Target, general stress protein 26 from Alphaproteobacteria (possibly one domain of it): MTKDHHDDTDMTPAEVQDRIWELAKKIDICMFTTWDGERQRSRPLSARVHRDQHAIYFLVDIEGHKNGEIERYPFVSLAWVDSGGHKYAVISGKAKLSNDRGKITELWSDWDKAWWEDANDPDIRLITVTPEDGELWDSPNRAVSLAKMAFAAVTGATPDMGDNAKVDL
Starting binder, an 80-residue minibinder: GEEERQAYAAEKEAELKKEVVKMVRAGMTKEEIVNEAAKQMGEMAEPYKGEHKNELLERLMWSAKTTMLSEMDKKAAAAQ

The predicted pose of the binder on its target:
Amino acid sequence: MTKDHHDDTDMTPAEVQDRIWELAKKIDICMFTTWDGERQRSRPLSARVHRDQHAIYFLVDIEGHKNGEIERYPFVSLAWVDSGGHKYAVISGKAKLSNDRGKITELWSDWDKAWWEDANDPDIRLITVTPEDGELWDSPNRAVSLAKMAFAAVTGATPDMGDNAKVDL
Amino acid sequence: GEEERQAYAAEKEAELKKEVVKMVRAGMTKEEIVNEAAKQMGEMAEPYKGEHKNELLERLMWSAKTTMLSEMDKKAAAAQ
């Protein structure tokens, strides 16, 4: 079978979900948005994307101001931008702060040496984001599809565009 | 203030990108480049603390990582 499965503007919910996870993992660094009680705050963070665990992880410093923000206001937005390819993925989810030393050691990479000497540094904390919704902007021909995506099993959820209008900023 | 932080970040980002390109072209391994880039990023971020330091480091890491991968792809394509 060599013909296209379907037009880029006619993606299934499962295909949208696959694409969001693929873009998030490929791009890595996202804009991580929190609410501080007064306004939204955004910063770039290296996203450790683990679809198999239904989680996106971040290693952060105990002194980070965002930690208190997510403990009080756990719903966050993660945005990945591929400016060269006009591709964008947004995931909304719930963040949880922890001191899970096993997971921190598992996630540690040499890039983190810019922050800490090694994975045993007591100042390292873990943010775990559990995805709840996703939106995709994938425009190889300027056709952009937006779909609410529930991060559930293939048979479990179908996005409902009518109930969960996208935020077009 | 914020303008000063953005100007500093842009300057250091440009410097770091140049260093990463040099390291790739010099034939350093990915591991060697990552270790050296992380060291330079840490040094560049020394004037800042807390959230401002973290924000600068994340920006620098994006620039270094994306530059390294792009230059490695170009080098591999040229070597064909």

The binder meets the target mainly through its helices 2 and 3. On the target, the site combines a helical stretch, D110, W111, K113, A114 and W115, with strand residues I29, C30, M31, R43, P44, L45, S46, V81 and D82. K26, I27, H65 and K66 lie at its edges. It is therefore a surface of two tryptophans and several nonpolar side chains, with charged residues of both signs around them.

The structures, and the effect of every mutation, were inferred from a structure prediction model's assessment of the interface; nothing was measured. Each variant below was compared with the reference, the best design up to that point, which at first was the starting binder.

### Variant 1: A38E/E51N/E55L/L57Y

Four mutations were made together. In the reference, binder A38 on helix 2 lay against target K113 and A114. On helix 3, E51 hydrogen-bonded to the backbone of H65, L57 rested on A114 and W115, and E55 had no steady contact with the target.

The predicted outcome for binding was a decline, and a large one, so the reference was kept. The model no longer placed the binder reliably, leaving no trustworthy new contacts to describe. Tyrosine is bulkier and more polar than leucine, which may have suited position 57 poorly, but the four changes cannot be separated.

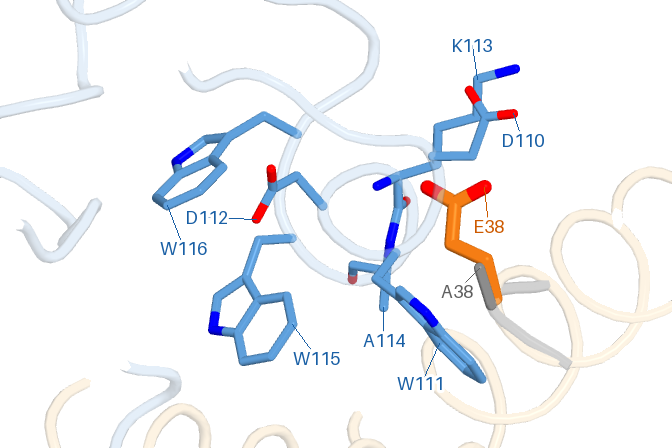
A38E in the variant, laid onto the reference's pose, near target K113, A114 and W111 (old side chain gray, new one orange, target residues blue). The close-ups each come from a single predicted structure, whose polar contacts are dashed; the text counts only contacts that most of the models share.

### Variant 2: M41V

Binder M41, on helix 2, reached both W111 and A114 of the target. This mutation replaced it with the shorter, branched valine.

Carrying M41V, the binder was predicted to bind far worse than the reference, which stayed in place. V41 still met A114 but no longer W111. Elsewhere, binder M68 came to rest on W111, while A38 lost its contact with K113. The likely reason is size: valine is too short to replace methionine's reach across the tryptophan.

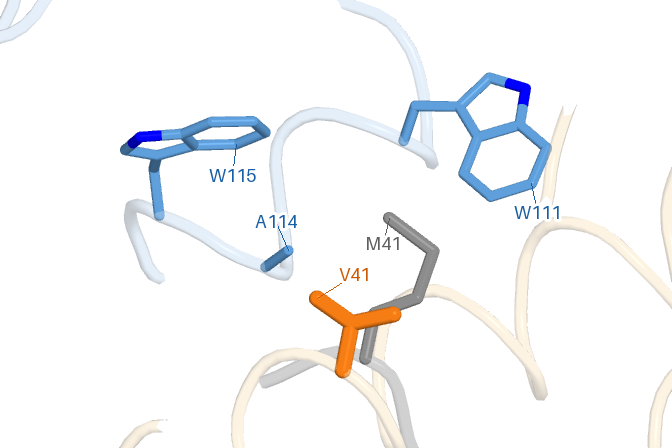
M41V beside target W111, A114 and W115.

### Variant 3: L57M

Binder L57 sat in the middle of helix 3, against target A114 and W115. Methionine is also nonpolar, but longer and unbranched.

The L57M variant was built from the same reference. Toward the target, it was predicted to be the weaker binder, and it was not carried forward. M57 kept both of leucine's contacts, and M68 gained one with W111. However, M41 lost its contact with W111, and N54 its hydrogen bond to W115. The longer side chain may have disturbed these neighbors.

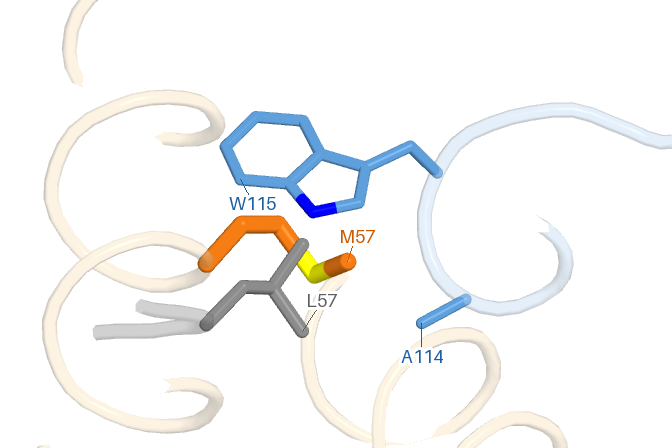
L57M beside target A114 and W115.

### Variant 4: V34I/N54F/L57K/M61F

These mutations spanned both helices. Binder V34 lay against D110 and W111, N54 hydrogen-bonded to W115, L57 touched A114 and W115, and M61 touched W111 and W115.

The computed change in binding was a decline, again large, and the reference stood. I34 kept valine's contacts. F54 traded the hydrogen bond for contact with target D61 and W115, K57 kept only W115, and F61 also kept only W115. M41 lost W111, although M68 gained it. Phenylalanine is more rigid than methionine and may have adapted less well at position 61, but no single mutation can be blamed.

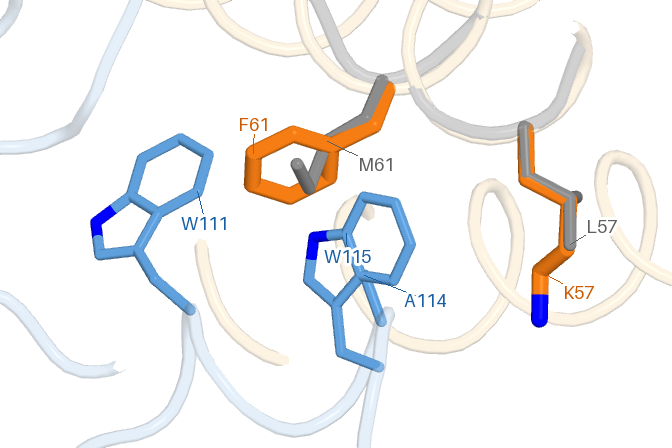
M61F and L57K near target W111, A114 and W115, with the old binder laid onto the new pose.

### Variant 5: L57F

Here position 57 was changed alone, from leucine, in contact with target A114 and W115, to phenylalanine.

With L57F, the binder was expected to bind far worse than the reference, which remained unchanged. The model gave no dependable placement for the variant, so its contacts cannot be read. The flat, bulky ring may simply have been too large for the space leucine occupied.

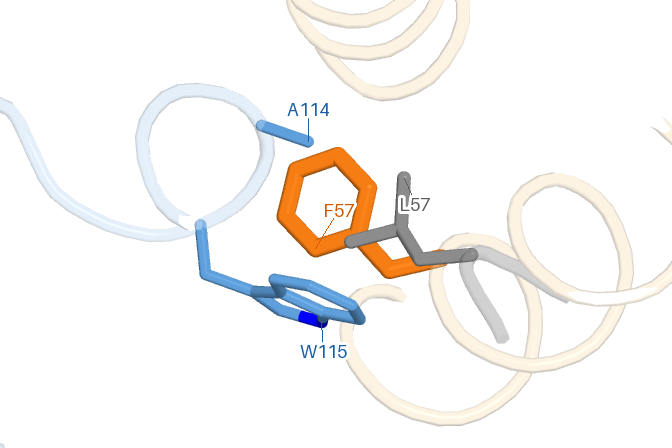
L57F beside target A114 and W115.

### Variant 6: E51M

Binder E51, on helix 3, hydrogen-bonded to the backbone of target H65. Methionine is of similar length but has no charge.

The E51M variant was built from the reference. Toward the target, it was computed to be the weaker binder, and the mutation was dropped. M51 still lay against H65, and M68 gained contact with W111, but the hydrogen bond was gone. Methionine's nonpolar side chain probably could not make up for that polar contact.

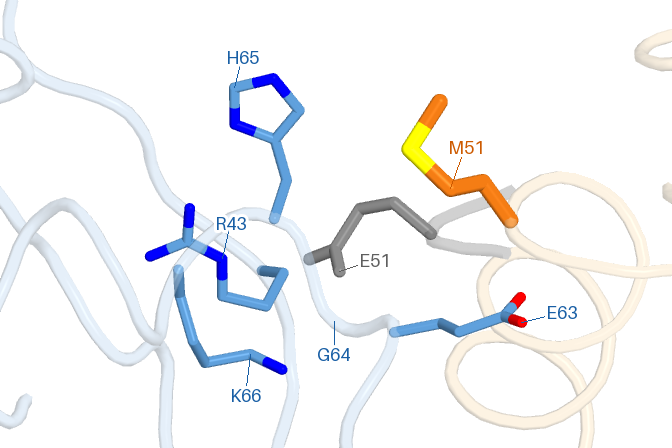
E51M near target H65, with R43, E63, G64 and K66.

### Variant 7: E58K

Binder E58, on helix 3, rested against P44 and L45 on a target strand. The mutation reversed its charge.

A large decline in binding was predicted, and the reference was retained. K58 touched the same two residues as before, so the listed contacts do not account for the result. Charge may: target R43, next to P44 in sequence, is also positive and would be expected to repel a lysine.

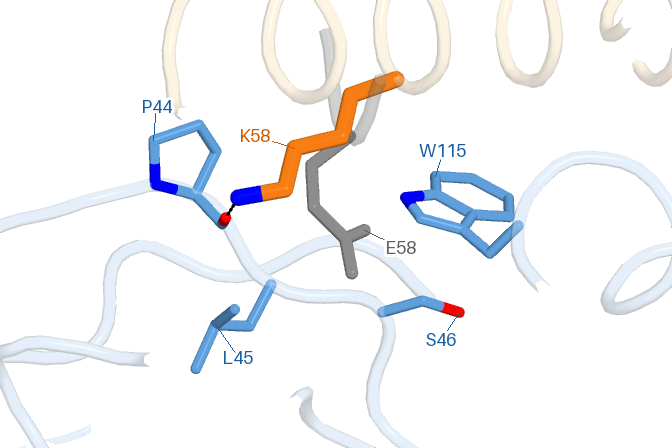
E58K near target P44, L45, S46 and W115.

### Variant 8: M41Q

Position 41 was changed again, this time from methionine to glutamine, which is similar in length but polar. In the reference, M41 lay against W111 and A114.

Carrying M41Q, the binder was predicted to bind worse than the reference, and the methionine was kept. Q41 held on to A114 but lost W111, while binder M61 gained contact with target L45. A polar amide is likely a poorer partner than methionine for the tryptophan's broad nonpolar face.

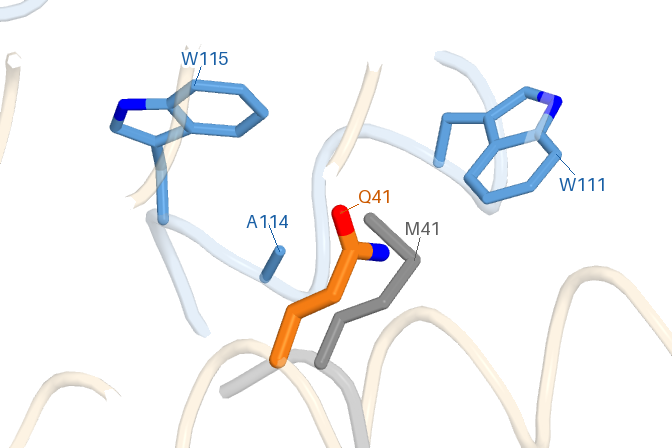
M41Q beside target W111, A114 and W115.

### Variant 9: M41I/E51D/L57K/R59H

Three of these four positions touched the target in the reference: M41 at W111 and A114, E51 at the backbone of H65, and L57 at A114 and W115. R59 had no steady contact.

This variant was built from the reference. Toward the target, it was predicted to be neither stronger nor weaker, so the reference was not replaced. I41 kept A114 but not W111, D51 made only marginal contact with H65, and H59 still had no steady contact. K57 kept both of leucine's contacts and added a hydrogen bond to the backbone of A114, while E58 gained one to S46. The new polar contacts may have offset the losses.

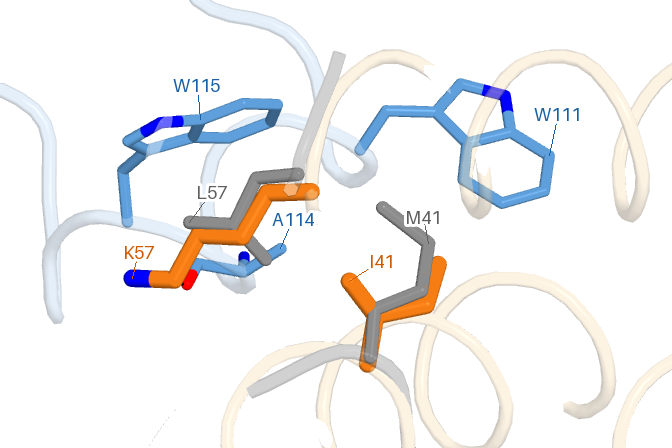
L57K and M41I near target W111, A114 and W115.

### Variant 10: A38K/E51P/E55L/K65Y

Binder A38 lay against K113 and A114, and E51 hydrogen-bonded to the backbone of H65. K65, on helix 3, formed a salt bridge with target D28 and rested on W111. E55 had no steady contact.

The expected outcome for binding was a steep decline, and the reference held. No reliable placement of the binder emerged, so the new contacts are unknown. Proline often disturbs a helix, which may have contributed through E51P, but the mutations were not tested apart.

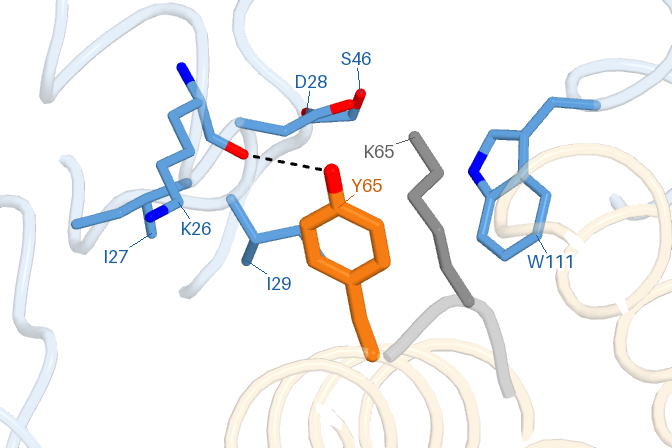
K65Y near target K26, I27, D28, I29, S46 and W111.

### Variant 11: E51D/N54Y/M61W/K65V

All four of these helix 3 positions made contact in the reference: E51 with the backbone of H65, N54 with W115 by a hydrogen bond, M61 with W111 and W115, and K65 with D28 and W111.

With these mutations, the binder was predicted to bind far worse than the reference, which was still the starting binder. Once more the model could not settle the binder's position. Tryptophan is much larger than methionine, so crowding at position 61 is one possible cause among several.

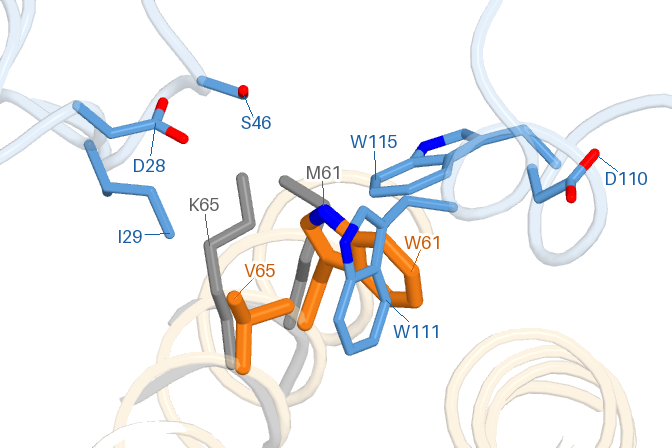
M61W and K65V in the variant, laid onto the reference's pose, near target D28, W111 and W115.

### Variant 12: A37V

Binder A37, on helix 2, made a small contact with target W111. Valine is larger, and also nonpolar.

The A37V variant was built from the reference. Toward the target, it was predicted to be the stronger binder, and it became the new reference. V37 stayed against W111, M68 joined it there, and M41 lost its contact with the same tryptophan. Valine probably covers more of W111 than alanine's single methyl group could.

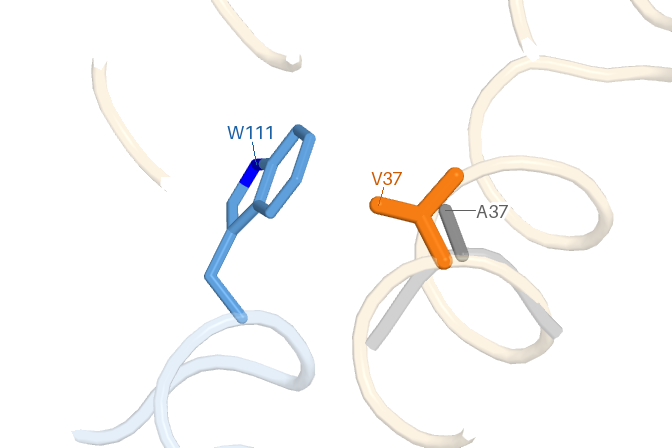
A37V beside target W111.

### Variant 13: K65I

In the new reference, binder K65 touched D28, I29 and W111, with a salt bridge to D28 and a hydrogen bond to S46. Isoleucine was put in its place.

The computed outcome for binding was a large decline, and the reference with V37 was kept. The binder's placement became unreliable, so no new contacts can be given. Isoleucine can form neither the salt bridge nor the hydrogen bond, which is the likely problem.

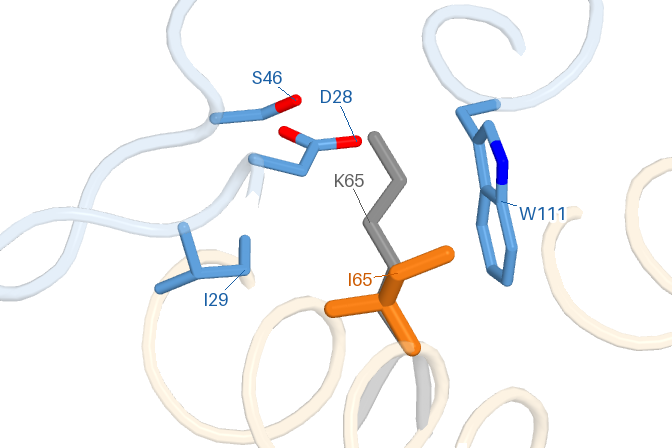
K65I in the variant, laid onto the reference's pose, near target D28, I29, S46 and W111.

### Variant 14: L57V

Position 57 was revisited in the V37 background. Binder L57 lay against A114 and W115, and valine is slightly shorter.

Carrying L57V, the binder was predicted to bind better than the reference, and the mutation was carried forward. V57 touched only W115, and M61 lost that residue. In return, M41 regained W111, N54 came to lie against W115, and E58 reached R43. The smaller side chain may have let its neighbors settle closer to the target.

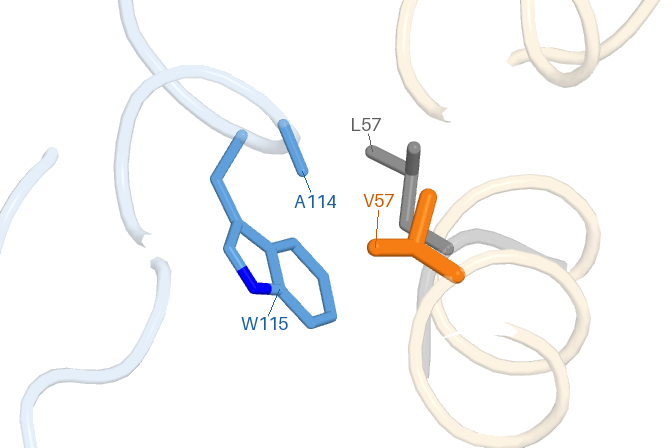
L57V beside target A114 and W115.

### Variant 15: V34I/N35L/V57L/K65N

This variant returned leucine to position 57 and changed three other positions. In the reference, binder V34 touched D110 and W111, N35 touched D110, and V57 touched W115. K65 contacted D28, I29 and W111, with its salt bridge to D28 and hydrogen bond to S46.

The variant was built from the reference with V37 and V57. Toward the target, it was predicted to be the stronger binder, and it replaced that reference. I34 kept valine's contacts, L35 added K113, and L57 again spanned A114 and W115. N65 gave up the salt bridge but hydrogen-bonded to the backbone of I27, while still touching I29 and W111. K30 gained a hydrogen bond to the backbone of K26, M41 reached W115, and N54 hydrogen-bonded to W115. E58 lost its contact with L45 and its salt bridge with K66. Larger nonpolar side chains on helix 2 may have helped, but the gain belongs to the set.

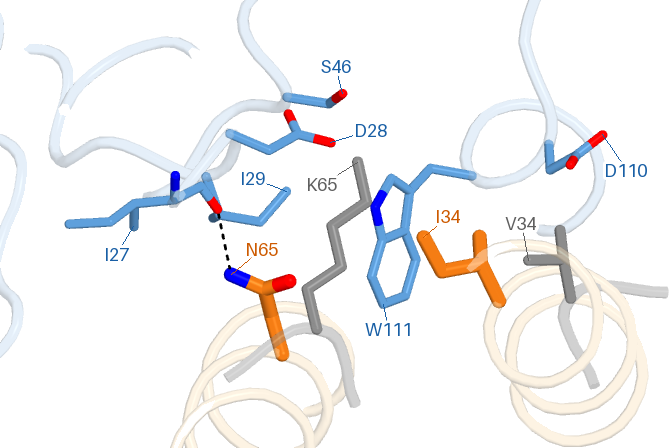
K65N and V34I near target I27, D28, I29, S46, D110 and W111.

### The final design

The last variant was the best overall, and was predicted to bind far better than the starting binder. It differs from it by V34I, N35L, A37V and K65N.

Final binder: GEEERQAYAAEKEAELKKEVVKMVRAGMTKEEIILEVAKQMGEMAEPYKGEHKNELLERLMWSANTTMLSEMDKKAAAAQ

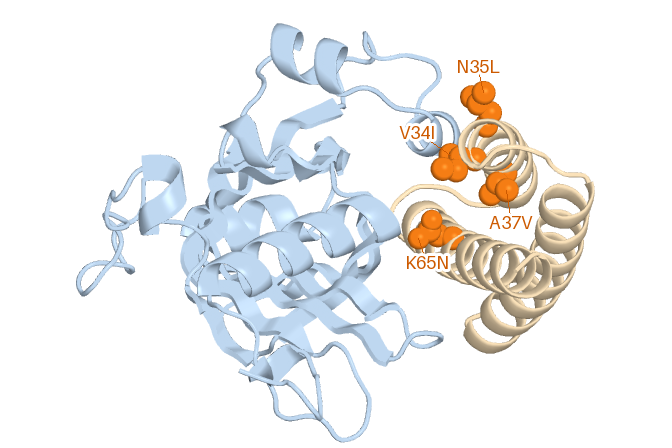
The whole final complex, target pale blue and binder pale orange, with the side chains that differ from the start as orange spheres.

### What this target wants from a binder

The predictions favor a nonpolar helix 2 facing the target's W111 and its surroundings. Valine at 37 has the clearest support, since it was tested alone. Isoleucine at 34 and leucine at 35 belong to the best design, but their separate effects are unknown. Position 41 favors methionine: valine and glutamine were both predicted to be worse, and isoleucine was tested only within a neutral set.

Position 57, facing A114 and W115, depends on its surroundings. Methionine and phenylalanine were predicted to hurt in the starting binder; valine helped once V37 was present, and leucine returned in the final set. A compact, branched nonpolar side chain is the safest reading.

Around this core, polar groups matter. Glutamate at 51 is favored over methionine, and glutamate at 58 over lysine. Position 65 needs a side chain that can make polar contacts: lysine served, asparagine appears in the best design, and isoleucine alone was predicted to be very costly. Asparagine at 54 and methionine at 61 are best kept, though their aromatic replacements failed only in groups. The same doubt applies to charged residues at 38.

Finally, a gained contact is not proof of a gain in binding. M68 reached W111 in several variants predicted to be weaker, as well as in one predicted to be stronger.